Side-chain replacements in a minibinder against a DUF5405 protein

The target was a DUF5405 domain-containing protein from Gammaproteobacteria.

Target sequence: MMLDPIDGVYISGTRFAIQRHVDTENNTIIWRLLSYNRRTRCYSLVCCHSDPWMLAIDLVSYHVQNVKGKGIKTLDVYREAVDIISRRCETAINLLRPETLGGALNV

Starting binder sequence: SILSILILLEIAAYGGYDISSLEREMRRMSAATRRRIADMFEEFTRESFHDPEVRRRGLNIVRRVRALRGQ

Computed backbone of the complex, before any changes:
């Protein structure tokens, strides 16, 4: 499932999407990490952060799946995947900022 | 990129990996950039690492990054 830029951005090559949510009760921005479950064909909420860069850190960590280090001894094996996916997260976050979305949901 | 470095530092905290290669990269960065990385990683460590051992490794990484000197 692909979310449109207003509701969220799918991160190509992963099962994750980033969503910018305006919490009108507290007048704040909450960045949501969503995961697509192929069995249920639904997105599930994984975590939230007020800082989108913290969300991106979690996203890429979950994606590489070997954070626990089984069978992998150095950071070098993670480098390429981290660089590719982090760049895609940066693009998605920048796309979701208020100046890109046409303004109504400013914080 | 700062984001890539932060993610690799997180992976290192979880897995207990050596960060010497990242330290070499960060020595080539400005002092301001290294401070920014350390400050952001400390915030992430305090807010997101719930396992006490991972949190301890994260804070140790922050200390090491702050102690780095430039080339």
């Amino acid at each position: 499932m692909m979310l449109d830029p207003i509701d969220g951005v799918y991160i190509s090559g992963t099962r994750f999407a980033i969503q910018r949510h305006v919490d009108t009760e507290n007048n704040t921005i909450i960045w949501r990490l969503l995961s697509y479950n192929r069995r249920t064909r639904c997105y599930s909420l994984v975590c939230c952060h007020s800082d989108p860069w913290m969300l991106a850190i979690d996203l890429v960590s979950y994606h590489v799946q070997n954070v626990k280090g089984k069978g992998i001894k150095t950071l070098d094996v993670y480098r390429e995947a981290v660089d590719i996916i982090s760049r895609r997260c940066e693009t998605a976050i920048n796309l979701l900022r208020p100046e890109t979305l046409g303004g109504a949901l400013n914080v | 990129s700062i984001l890539s470095i932060l993610i690799l530092l997180e992976i290192a905290a979880y897995g207990g990996y050596d960060i010497s290669s990242l330290e070499r990269e960060m020595r080539r960065m400005s002092a301001a950039t290294r401070r920014r990385i350390a400050d952001m990683f400390e915030e992430f460590t305090r807010e997101s690492f719930h396992d006490p051992e991972v949190r301890r490794r994260g804070l140790n990484i922050v200390r090491r990054v702050r102690a780095l000197r430039g080339q």

All structures and outcomes described here were computed, and none was measured in an experiment.

The first round introduced A12I/E43M into the binder. A12, in helix 1, touched target L75, while E43, in helix 3, lay against target M54 near the like-charged D51. Versus the starting design, the variant was predicted to be the weaker binder and was set aside. Both new residues kept their nonpolar partners, but target L75 lost binder Y17 and L22 while gaining L8. Isoleucine may have crowded its neighbours, although neither replacement was tested alone.

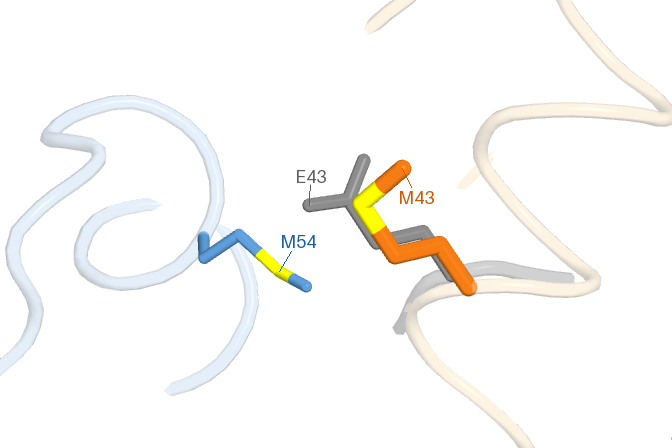
E43M beside target M54, with the old side chain gray, the new one orange and the target blue. Dashes in these pictures mark polar contacts in a single prediction; the text follows the consensus of the predictions, so the two can differ.

The next round made E10R in helix 1, where the glutamate hydrogen-bonded to target S61 close to the acidic D58. Carrying E10R, the binder was predicted to be no different from the current lead, still the starting design. Arginine kept the hydrogen bond and formed a salt bridge with target D58, which lost contact with binder F44. These changes may have offset each other.

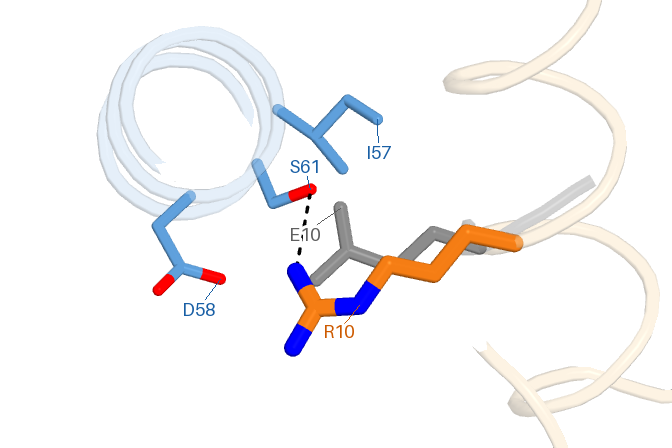
E10R with target I57, D58 and S61.

G15N replaced a helix 1 glycine that had no steady target contact. Following this replacement, the binder was expected to bind more strongly, and it became the current lead. Asparagine grazed target Q65, while binder L8 gained target L75 and binder F44 lost target D58. With so light a direct contact, the benefit may have come from removing a flexible glycine from the helix.

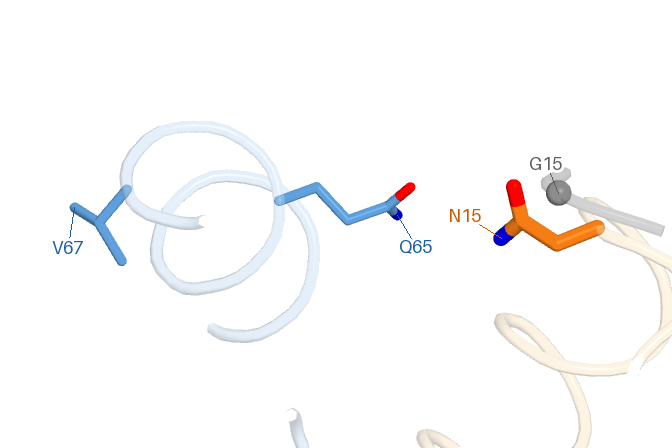
G15N with target Q65 and V67.

Round four tried L22W in helix 2, where leucine rested against target L75. Versus the current lead, the variant was predicted to be a far weaker binder. Tryptophan reached both L75 and R79 of the target, so lost contacts did not explain the result. Its large ring may have fitted poorly in a space suited to leucine.

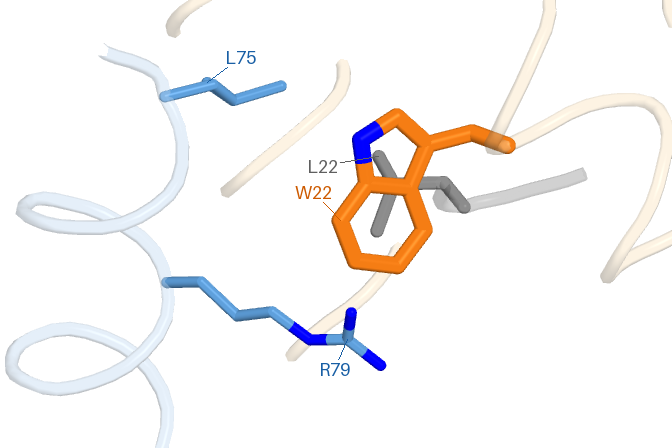
L22W with target L75 and R79.

L8F altered a helix 1 leucine nestled among target L75, Y78, R79 and V82. Carrying L8F, the binder was modelled as far weaker than the current lead. Phenylalanine kept these partners except L75, and binder F44 regained target D58. The site probably accommodated a branched aliphatic side chain better than a broad, rigid ring.

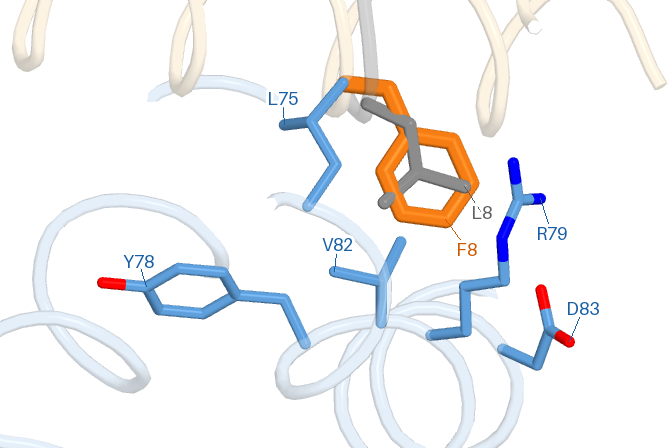
L8F with target L75, Y78, R79, V82 and D83.

N15Q lengthened the binder asparagine that grazed target Q65. Following N15Q, predicted binding was about as strong as before, and the lead kept asparagine. Glutamine made no steady target contact, although binder M40 now met target W53. This suggested that touching Q65 from here mattered less than having a residue other than glycine.

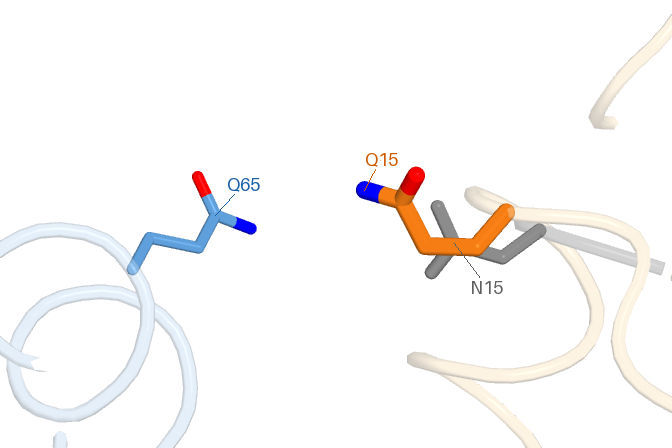
N15Q with target Q65.

Round seven made Y14Q, at a helix 1 tyrosine with no lasting target contact. Versus the current lead, the variant was predicted to be the stronger binder, and Y14Q was carried forward with G15N. Glutamine hydrogen-bonded to target Q65, while binder M40 and F44 gained target W53 and D58, respectively. Amides can both donate and accept hydrogen bonds, and the glutamine pairing plausibly contributed.

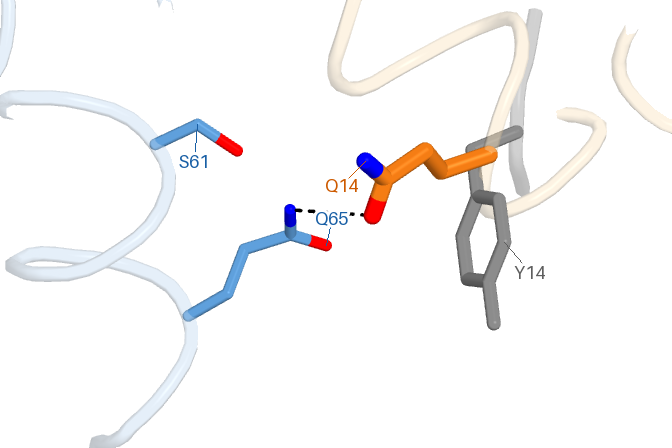
Y14Q with target S61 and Q65.

S21A removed a helix 2 hydroxyl that hydrogen-bonded to target R79. Carrying S21A, the binder had about the same computed strength as the current lead, which stayed unchanged. Alanine had no steady target partner. The lost bond was probably worth little, as is common where water can substitute.

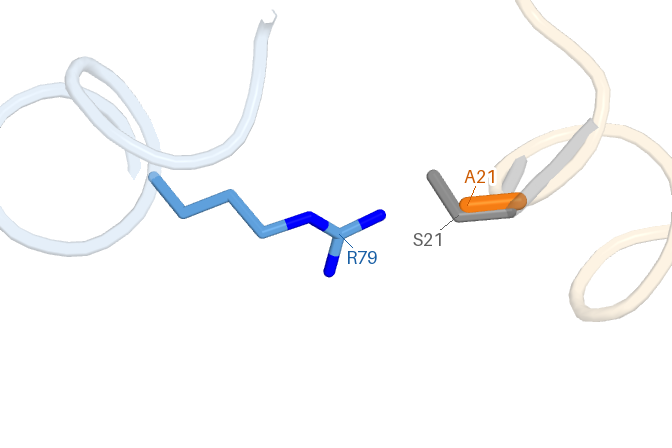
S21A with target R79.

I7A shortened a helix 1 residue that lay against target I57, V60 and V82. Following I7A, the binder was predicted to bind more strongly and became the current lead. Alanine retained only V60, but binder L3 gained target W53 and I57, and binder E10 came near the like-charged target D58. The smaller side chain may have let the helix settle more favourably against the target.

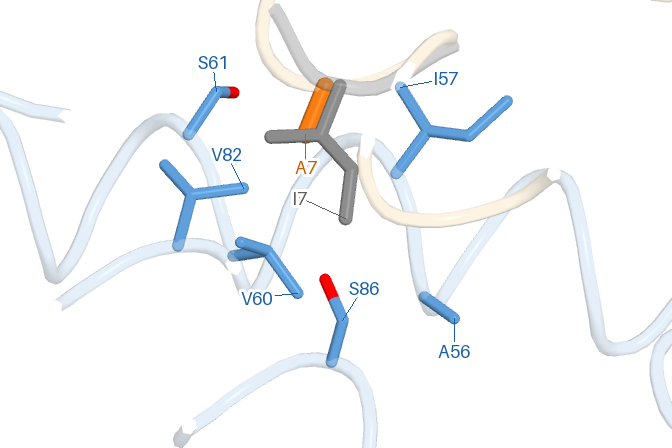
I7A with target A56, I57, V60, S61, V82 and S86.

Round ten made E43K, reversing the charge of the helix 3 residue that touched target M54 near D51. Versus the current lead, the variant was predicted to be about an equally good binder and was not kept. Lysine still touched M54 and removed the like-charge pairing, which had apparently cost little.

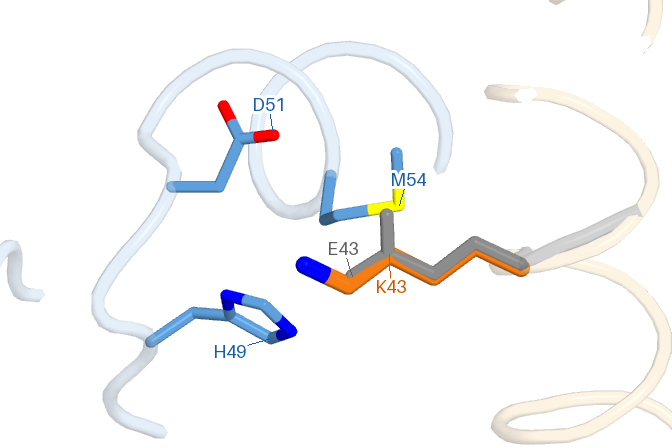
E43K with target H49, D51 and M54.

The following round combined E10A/R36D. Binder E10 contacted target I57 and hydrogen-bonded to S61 near D58, while binder R36, in helix 3, brushed target N106. Carrying both replacements, the binder was modelled as stronger than the current lead and took its place. A10 only skimmed target I57 and S61, and D36 had no steady target contact. Relief of repulsion from D58 may have helped, but E10R had relieved it without benefit, and neither replacement could be credited alone.

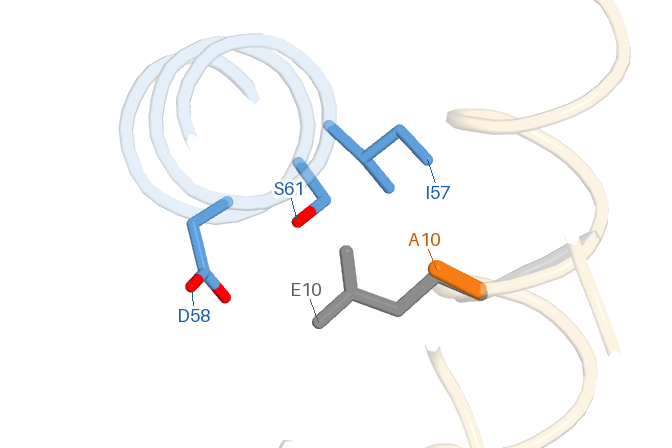
E10A with target I57, D58 and S61.

L8W enlarged the helix 1 leucine seated among target L75, Y78, R79 and V82. Following L8W, the binder was expected to bind far more weakly than the current lead. Tryptophan lost target Y78, binder I11 exchanged target Q65 and Y78 for V64, and binder A12 lost target L75. As with phenylalanine, the ring seemed too bulky, here disturbing its neighbours as well.

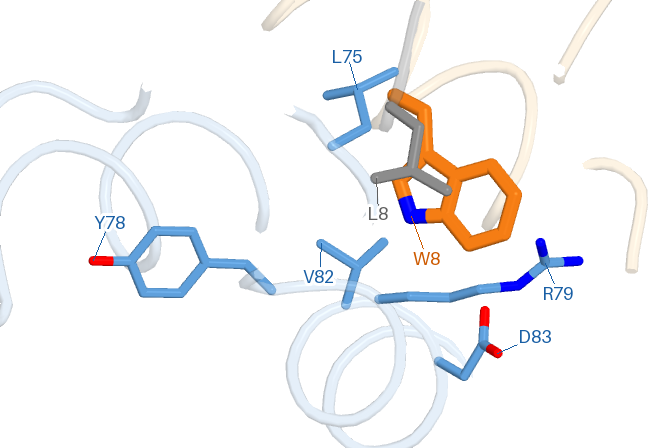
L8W with target L75, Y78, R79, V82 and D83.

S1K changed the binder's N-terminal serine, which hydrogen-bonded to target E90. Versus the current lead, the variant was predicted to be the weaker binder. Lysine found no steady partner despite its complementary charge. The short hydroxyl side chain was probably better placed to meet E90 than a long, mobile one.

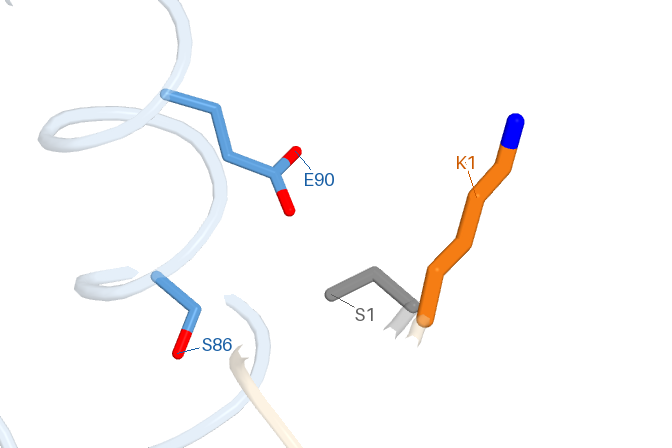
S1K with target S86 and E90.

Round fourteen paired Y17E/L59K. Binder Y17, in a loop, touched target I72, K73, L75 and Y78, hydrogen-bonding to Y78 and the I72 backbone. Binder L59, in helix 4, had no steady target contact. Carrying the pair, the binder was computed to be weaker than the current lead. E17 kept only K73 and L75, without the hydrogen bonds, and K59 remained unengaged. Losing the tyrosine was the likelier cause, though it was not isolated.

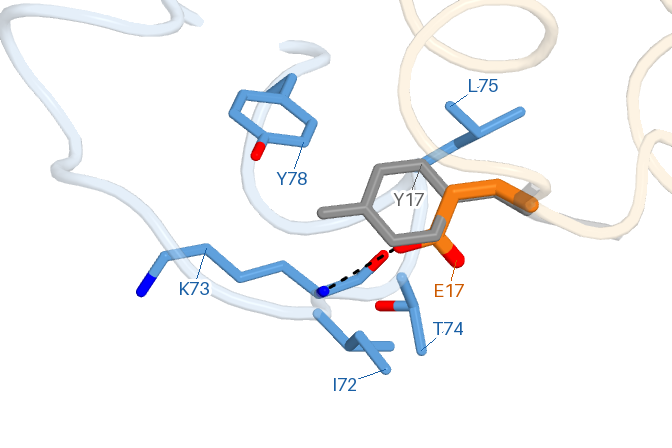
Y17E with target I72, K73, T74, L75 and Y78.

L3G removed a helix 1 side chain that spanned target W53, A56, I57, S86 and E90. Following L3G, predicted binding was far weaker than for the current lead. Glycine merely brushed S86, and the hydrogen bonds from binder S1 to target E90 and binder S4 to target S86 disappeared. Leucine probably both covered this patch and positioned the nearby serines.

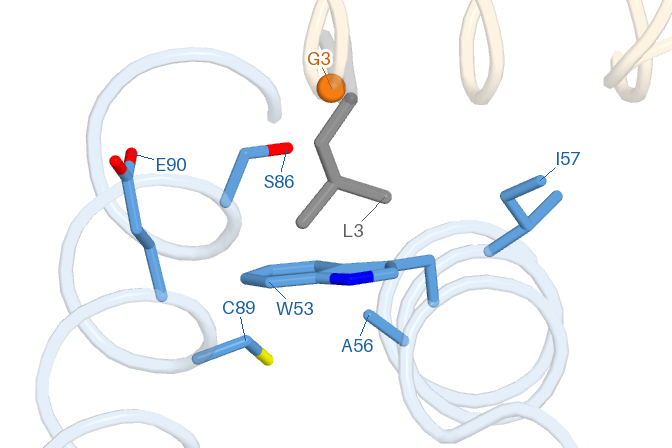
L3G with target W53, A56, I57, S86, C89 and E90.

L3N gave the same broadly engaged leucine a polar substitute of similar size. Versus the current lead, the variant was predicted to be the weaker binder. Asparagine contacted only target S86, forming a hydrogen bond. That may have made the loss milder than with glycine, without making up for the nonpolar contacts.

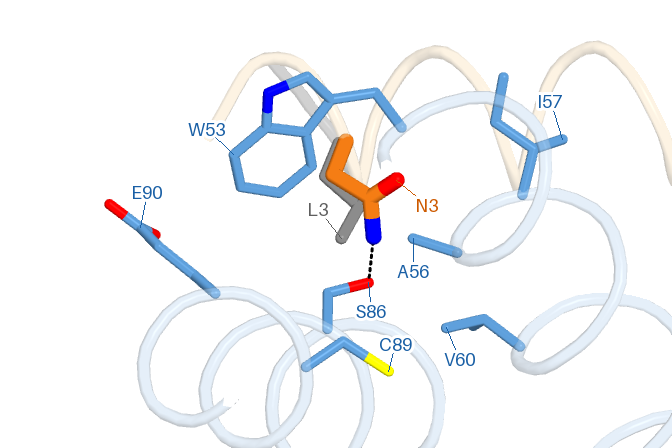
L3N with target W53, A56, I57, V60, S86, C89 and E90.

E43K was then tried on the lead containing E10A/R36D, where binder E43 still touched target M54 near D51. Carrying E43K, the binder was predicted to be about as strong as the current lead, which was retained. Lysine kept M54 and this time formed a salt bridge with D51. The cost of shedding water from the charges may have cancelled their attraction.

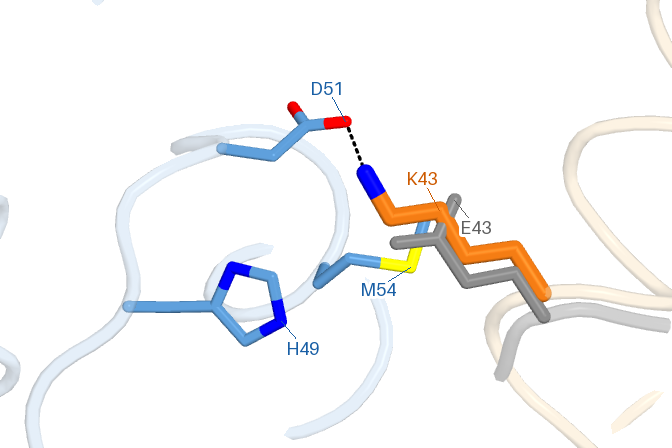
E43K beside target H49, D51 and M54.

Round eighteen combined L8F/F44S. Binder L8 sat among target L75, Y78, R79 and V82, and binder F44, in helix 3, covered target M54, I57 and D58. Following these replacements, the binder was expected to bind far more weakly than the current lead. F8 kept the leucine's partners, whereas S44 only grazed M54 and I57. Binder I11 gained target V64 and binder S48 hydrogen-bonded to target D58, but binder S4 lost its bond to target S86. L8F alone had been very costly, so the share owed to F44S remained unclear.

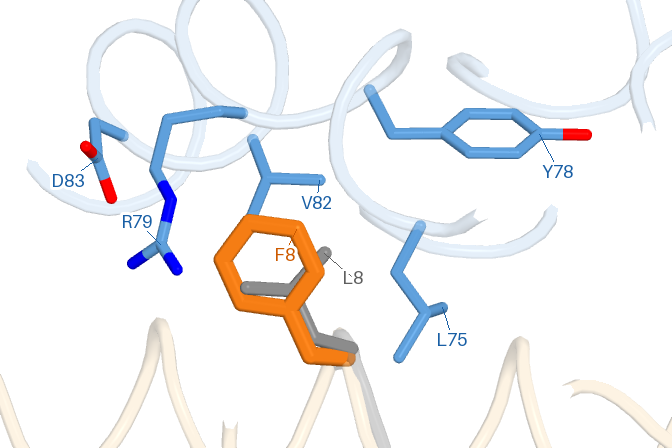
L8F beside target L75, Y78, R79, V82 and D83.

The best design overall came from round eleven. It carried I7A/E10A/Y14Q/G15N/R36D, had a confidently modelled interface, and was predicted to bind far more strongly than the start.

Final binder sequence: SILSILALLAIAAQNGYDISSLEREMRRMSAATRRDIADMFEEFTRESFHDPEVRRRGLNIVRRVRALRGQ

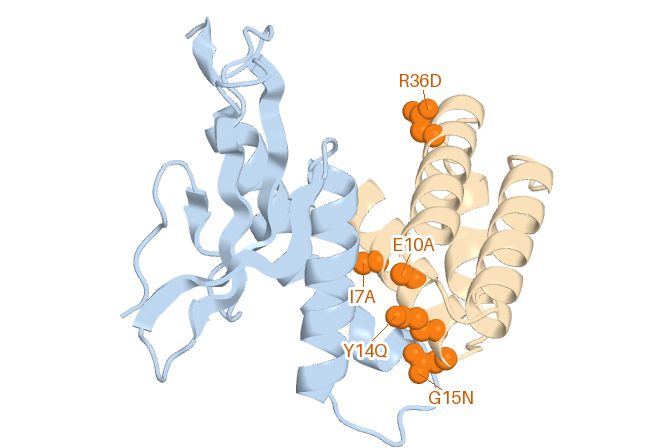
The final complex, with the target pale blue, the binder pale orange and side chains that differ from the start as orange spheres.

Against this target, the predictions favoured a binder anchored by helix 1, with L3 on the patch around target W53, A56 and I57, and L8 among target L75, Y78, R79 and V82. They also favoured a small residue at binder position 7, serine at 1 for target E90, glutamine at 14 for target Q65, an amide over glycine at 15, and leucine at 22 beside target L75. The binder's aromatic Y17 and F44, and the A10/D36 pair, were supported only by combined replacements. The changes to avoid were aromatic bulk at position 8, tryptophan at 22, glycine or asparagine at 3, and lysine at 1. New salt bridges to target D51 or D58 brought no predicted gain, suggesting that a close nonpolar fit mattered more than added charge pairing.